Target, a PAS domain-containing protein from Emticicia: MFNLPLFSREDSQSKPVFAPLLCWDIASINMSQRLEVHQDMTELDELTVLNQWQPDSDYKSYLMENYALIITDVSKEIVWASRAFVAMTGYEKCEIIGKKPTFLQGKRTHKPTRELINDRLSKFEPLKARILNYRKNGETYWCGLSIAPLRNQDNIVTHFIAIEKEVN

Starting design, a 75-residue minibinder: MKKISKKELHALFAEAARQYAAENKGGDTIEAKYFMYMYVLTITQDQVDDDELEDAYDDFMEEEGGEDYLKSLLQ

The site comprised the target's helical residues P112, T113, E115, L116, D119 and R120, strand residues A129, R130, L132, T140 and W142, and loop residues K107, R108, H110 and N168. The binder faced it mainly with helices 2 and 3. Every swap below was in the binder, and residues numbered above 100 belong to the target. All structures and binding effects were computed, not measured.

Each candidate was compared with the reference, the best design so far, which was initially the starting design.

## Candidate 1

For Y to S at position 37, the predicted call was that binding was sharply down. In helix 2, Y37 had rested against the target's H110 and P112. With serine, no reliable pose emerged, suggesting that the small side chain could not replace the ring's broad surface. Y37 stayed.

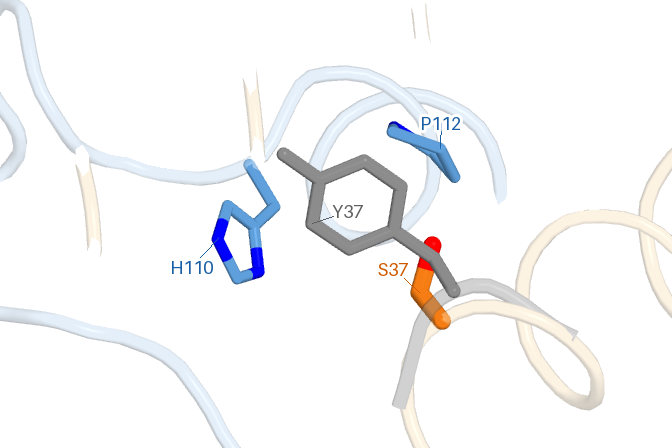
Y to S at position 37 near H110 and P112, with the old side chain gray, the new one orange and target residues blue. Each close-up shows one of several predicted models, with close polar atoms joined by dashes; a bond that most other predictions lack is treated as absent in the text.

## Candidate 2

With D to E at position 51, the modelled complex seemed about as tightly bound. D51, in helix 3, had formed a salt bridge with the target's K107, while the longer glutamate found no lasting partner. That bridge apparently mattered little, and the reference stood.

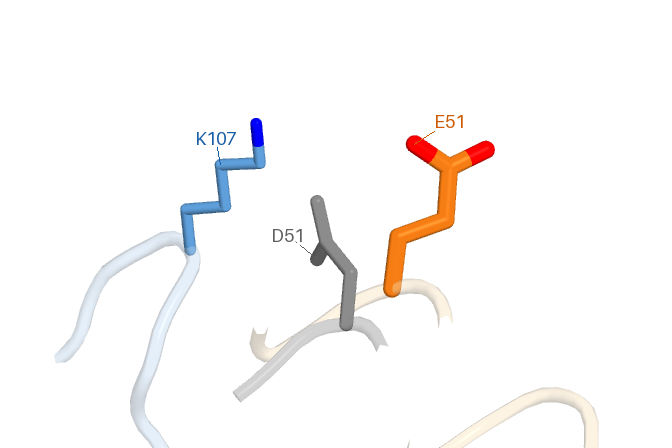
D to E at position 51, near the target's K107.

## Candidate 3

For D to W at position 58, the predicted binding verdict was unfavorable. This helix 3 swap traded a salt bridge with the target's K111 for packing against the same lysine. A bulky ring probably suited that charged neighbor less well, and D58 was kept.

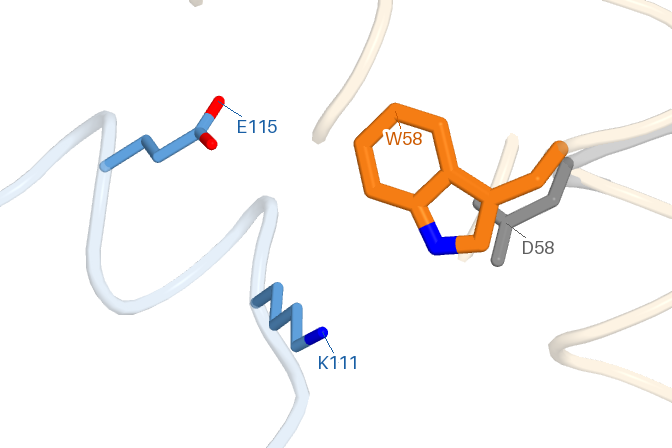
D to W at position 58, near the target's K111 and E115.

## Candidate 4

The variant with Y to R at position 34, D to Y at 50 and D to G at 58 had decreased predicted affinity. Y34, in helix 2, had lain against T113, L116 and A129 and hydrogen-bonded to the R130 backbone. D50 and D58 had formed salt bridges with R108 and K111. The variant could not be placed with confidence, so the cause was uncertain, and it was dropped.

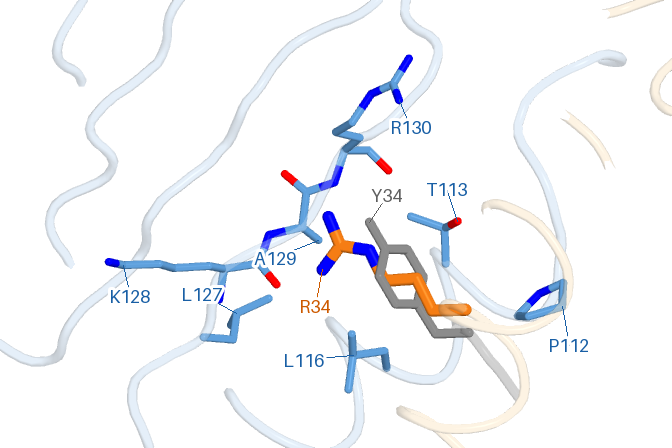
Y to R at position 34, laid onto the earlier pose, near the target's T113, L116, A129 and R130.

## Candidate 5

For T to L at position 29, I to L at 30 and E to L at 54, the computed call was that binding was up. In helix 2, position 29 stayed out of steady contact, while L30 added E115 to isoleucine's partners, L116 and D119. In helix 3, L54 settled against R108 and H110, where glutamate had held nothing consistently.

The pose shifted: K33 met P112 and D51 paired with R108, while Y37 left P112 and the D50 and D58 salt bridges disappeared. Broader packing may have helped, though no swap was isolated. This became the reference.

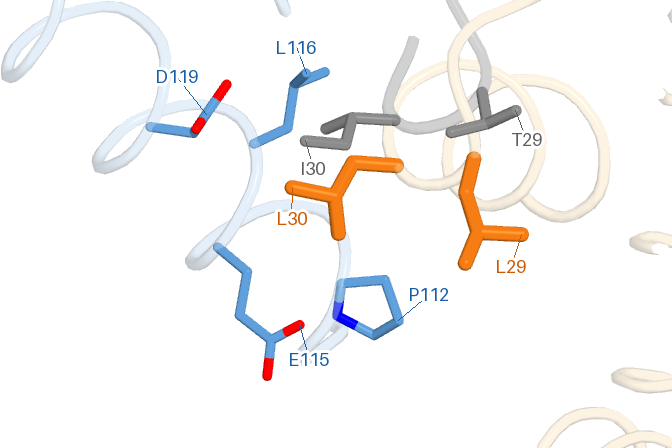
I to L at position 30 and T to L at 29, near the target's E115, L116 and D119.

## Candidate 6

With D to K at position 28, L to P at 54 and D to E at 68, the modelled complex seemed far more loosely bound. The loop residue D28 had bridged to R120 despite nearby D119; lysine lost that bridge and sat near the like-charged K123. P54 kept R108 but lost H110, and proline may have distorted helix 3. M38 also left W142, while position 68 had no stable contact either way. None was kept.

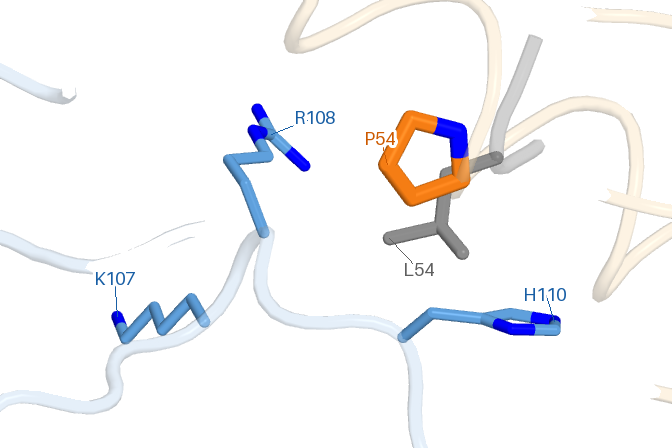
L to P at position 54, near the target's R108 and H110.

## Candidate 7

For L to V at position 41, L to E at 54 and Y to L at 57, the predicted verdict was strongly unfavorable. L41 had leaned on W142, L54 on R108 and H110, and Y57 on H110 and P112. Shrinking or charging these side chains together plausibly removed too much packing, but no dependable pose was available to show it. The reference stood.

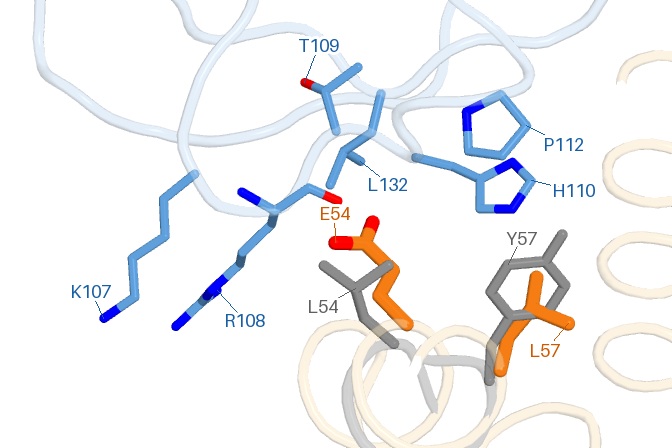
L to E at position 54 and Y to L at 57, laid onto the earlier pose, near the target's R108, H110 and P112.

## Candidate 8

The variant with E to W at position 31 and L to I at 54 fell steeply in predicted affinity. E31 had only grazed L116 and R120, whereas tryptophan pressed against L116 and L127. However, the pose moved, L30 lost E115 and L116, and I54 reached R108 without H110. The new ring may have displaced useful packing. Both swaps were discarded.

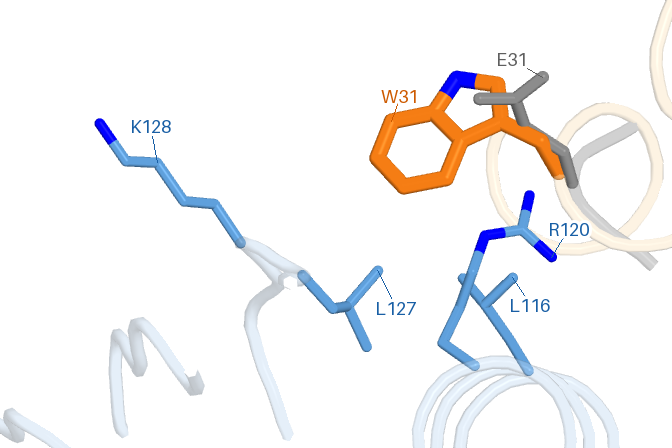
E to W at position 31, near the target's L116, R120 and L127.

## Candidate 9

For M to Q at position 38, the predicted call was that binding was up. In helix 2, methionine had rested on R130 and W142. Glutamine gave up W142 but stayed against R130, hydrogen-bonding to its side chain and backbone. An amide can both donate and accept hydrogen bonds, which probably suited this polar strand residue. This became the reference.

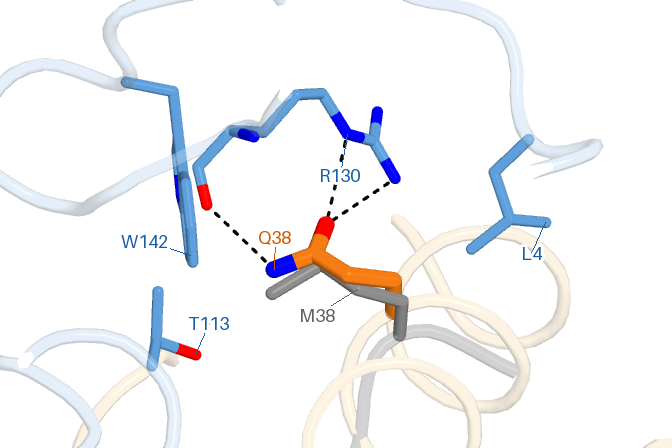
M to Q at position 38, near the target's R130 and W142.

## Candidate 10

With L to I at position 9, the modelled complex seemed much more loosely bound. Neither side chain, in helix 1, steadily touched the target. Yet Q38 and T42 lost hydrogen bonds to R130, and D50 left L132. The branched isoleucine may have disturbed the binder's own packing, though the contacts did not establish that. L9 stayed.

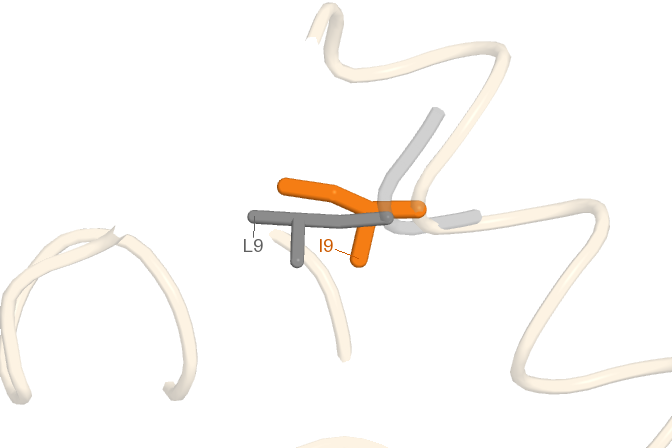
L to I at position 9, with no target residue close enough to be drawn.

## Candidate 11

For E to N at position 31 and L to F at 41, the computed verdict was strongly unfavorable. N31 skimmed L116 and R120 as glutamate had, and F41 added H110 to leucine's contact with W142. The pose shifted, restoring Y37 to P112 and the D50 bridge to R108, but separating L30 from E115 and K33 from P112. The larger ring may have forced a poorer fit. The pair was dropped.

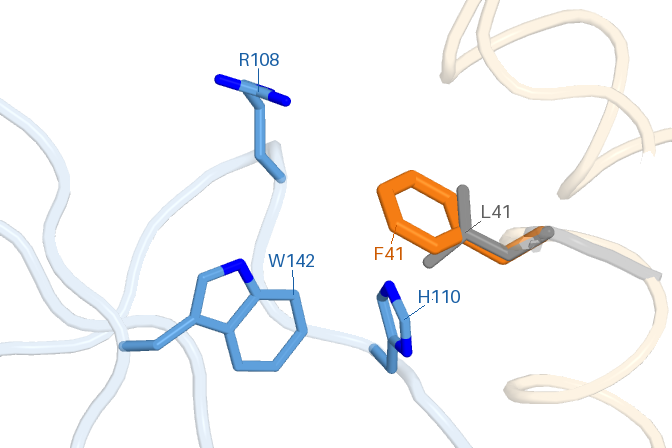
L to F at position 41, with the old binder laid onto the new pose, near the target's H110 and W142.

## Candidate 12

The variant with T to R at position 42 and L to D at 54 had greatly decreased predicted affinity. In helix 2, threonine's hydrogen bond to R130 gave way to two positive charges side by side. D54 only brushed H110, and in the shifted pose L30 lost E115 and L116. Repulsion and lost packing could both have contributed. The reference stood.

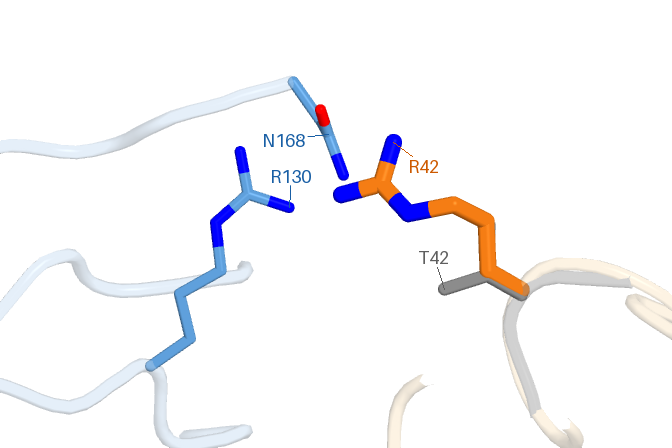
T to R at position 42, with the old binder laid onto the new pose, near the target's R130 and N168.

## Candidate 13

For L to F at position 30 and L to K at 41, the predicted call was that binding was far down. Both kept their predecessors' partners: E115, L116 and D119 for F30, and W142 for K41. However, Q38 and T42 lost their hydrogen bonds to R130, perhaps because of the added bulk or the new positive charge. Neither swap was kept.

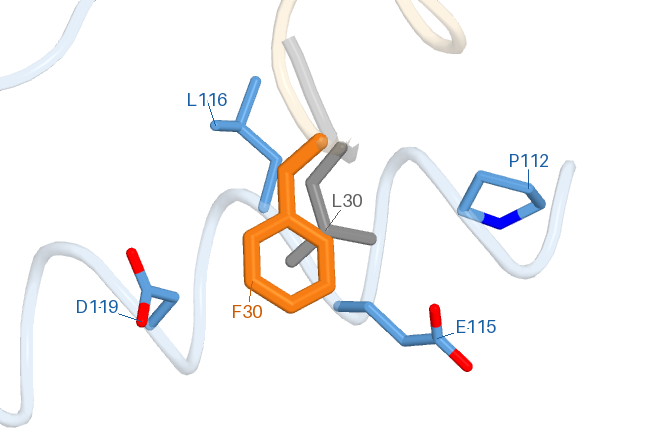
L to F at position 30, near the target's E115, L116 and D119.

## Candidate 14

With L to I at position 30 and Y to R at 39, the modelled complex seemed far more loosely bound. I30 retained leucine's partners, position 39 in helix 2 had no steady target contact before or after, and D50 left L132. These changes did not explain so large a drop. The reference stood.

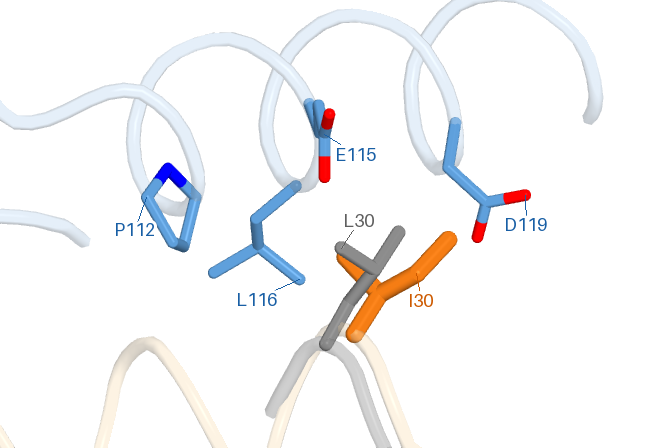
L to I at position 30, near the target's E115, L116 and D119.

## Candidate 15

For K to I at position 33, Y to W at 34 and L to W at 54, the predicted verdict was strongly unfavorable. K33 had lain against P112, Y34 between the target's helix and strand, and L54 against R108 and H110. The tryptophans may have been too large, but without a trustworthy pose this remained conjecture. All three were discarded.

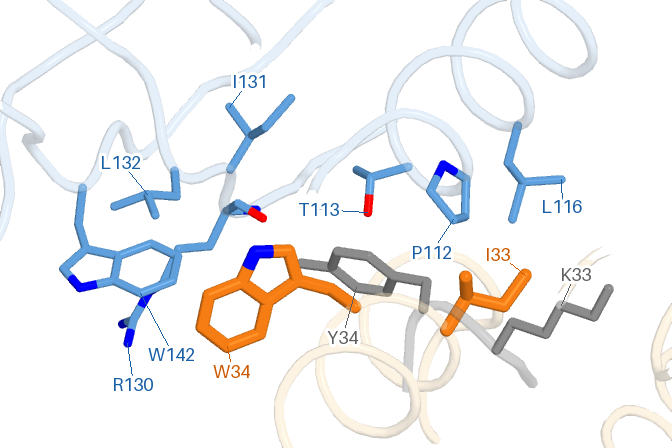
Y to W at position 34 and K to I at 33, near the target's P112, T113, L116 and R130.

## Candidate 16

The variant with T to D at position 42 and Q to K at 45 had increased predicted affinity. Aspartate replaced threonine's hydrogen bond to R130 with a salt bridge. K45, in a loop, just reached N168, where glutamine had made no steady contact. Charge pairing was the likelier cause, although neither swap was tested alone. This became the reference.

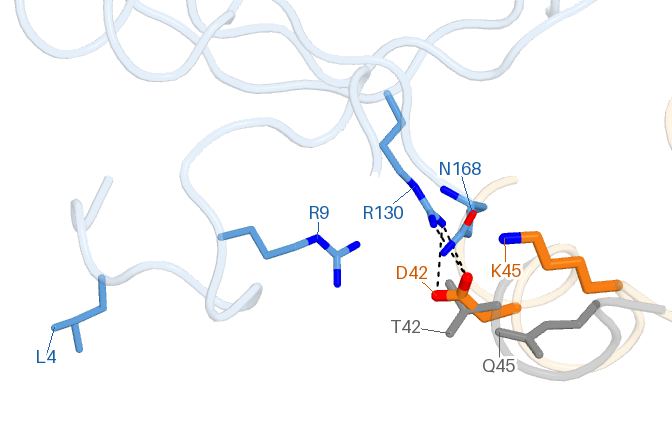
T to D at position 42 and Q to K at 45, near the target's R130 and N168.

## What the target wants

Candidate 16 was the best design overall, with a confidently modelled interface and far better predicted binding than the start. It carried L29, L30, Q38, D42, K45 and L54.

Final sequence: MKKISKKELHALFAEAARQYAAENKGGDLLEAKYFMYQYVLDITKDQVDDDELLDAYDDFMEEEGGEDYLKSLLQ

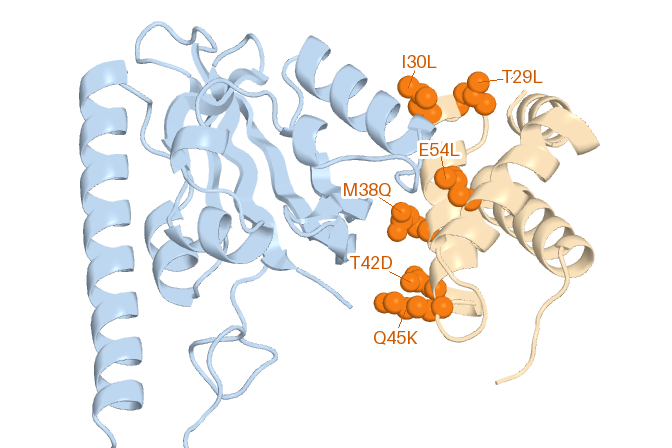
The final complex, with the target pale blue, the binder pale orange and side chains that differ from the start as orange spheres.

The predictions favored polar partners for the target's R130: an amide at binder position 38, an acid at 42 and a backbone hydrogen bond from Y34. Acids at 28 and 51 paired with R120 and R108. Packing came from medium-sized leucines at 30 (against L116), 41 (W142) and 54 (R108 and H110), and from tyrosines at 34, 37 and 57 along the surface formed by H110, P112, T113 and L116. Of these preferences, single swaps most clearly supported Y37 and Q38.

The predictions disfavored a small side chain at 37 and even a conservative change to isoleucine at 9, away from the interface. Less certainly, since the swaps came in groups, they argued against positive charge at 28, 41 or 42, larger rings at 30, 31, 34 or 41, and replacing L54.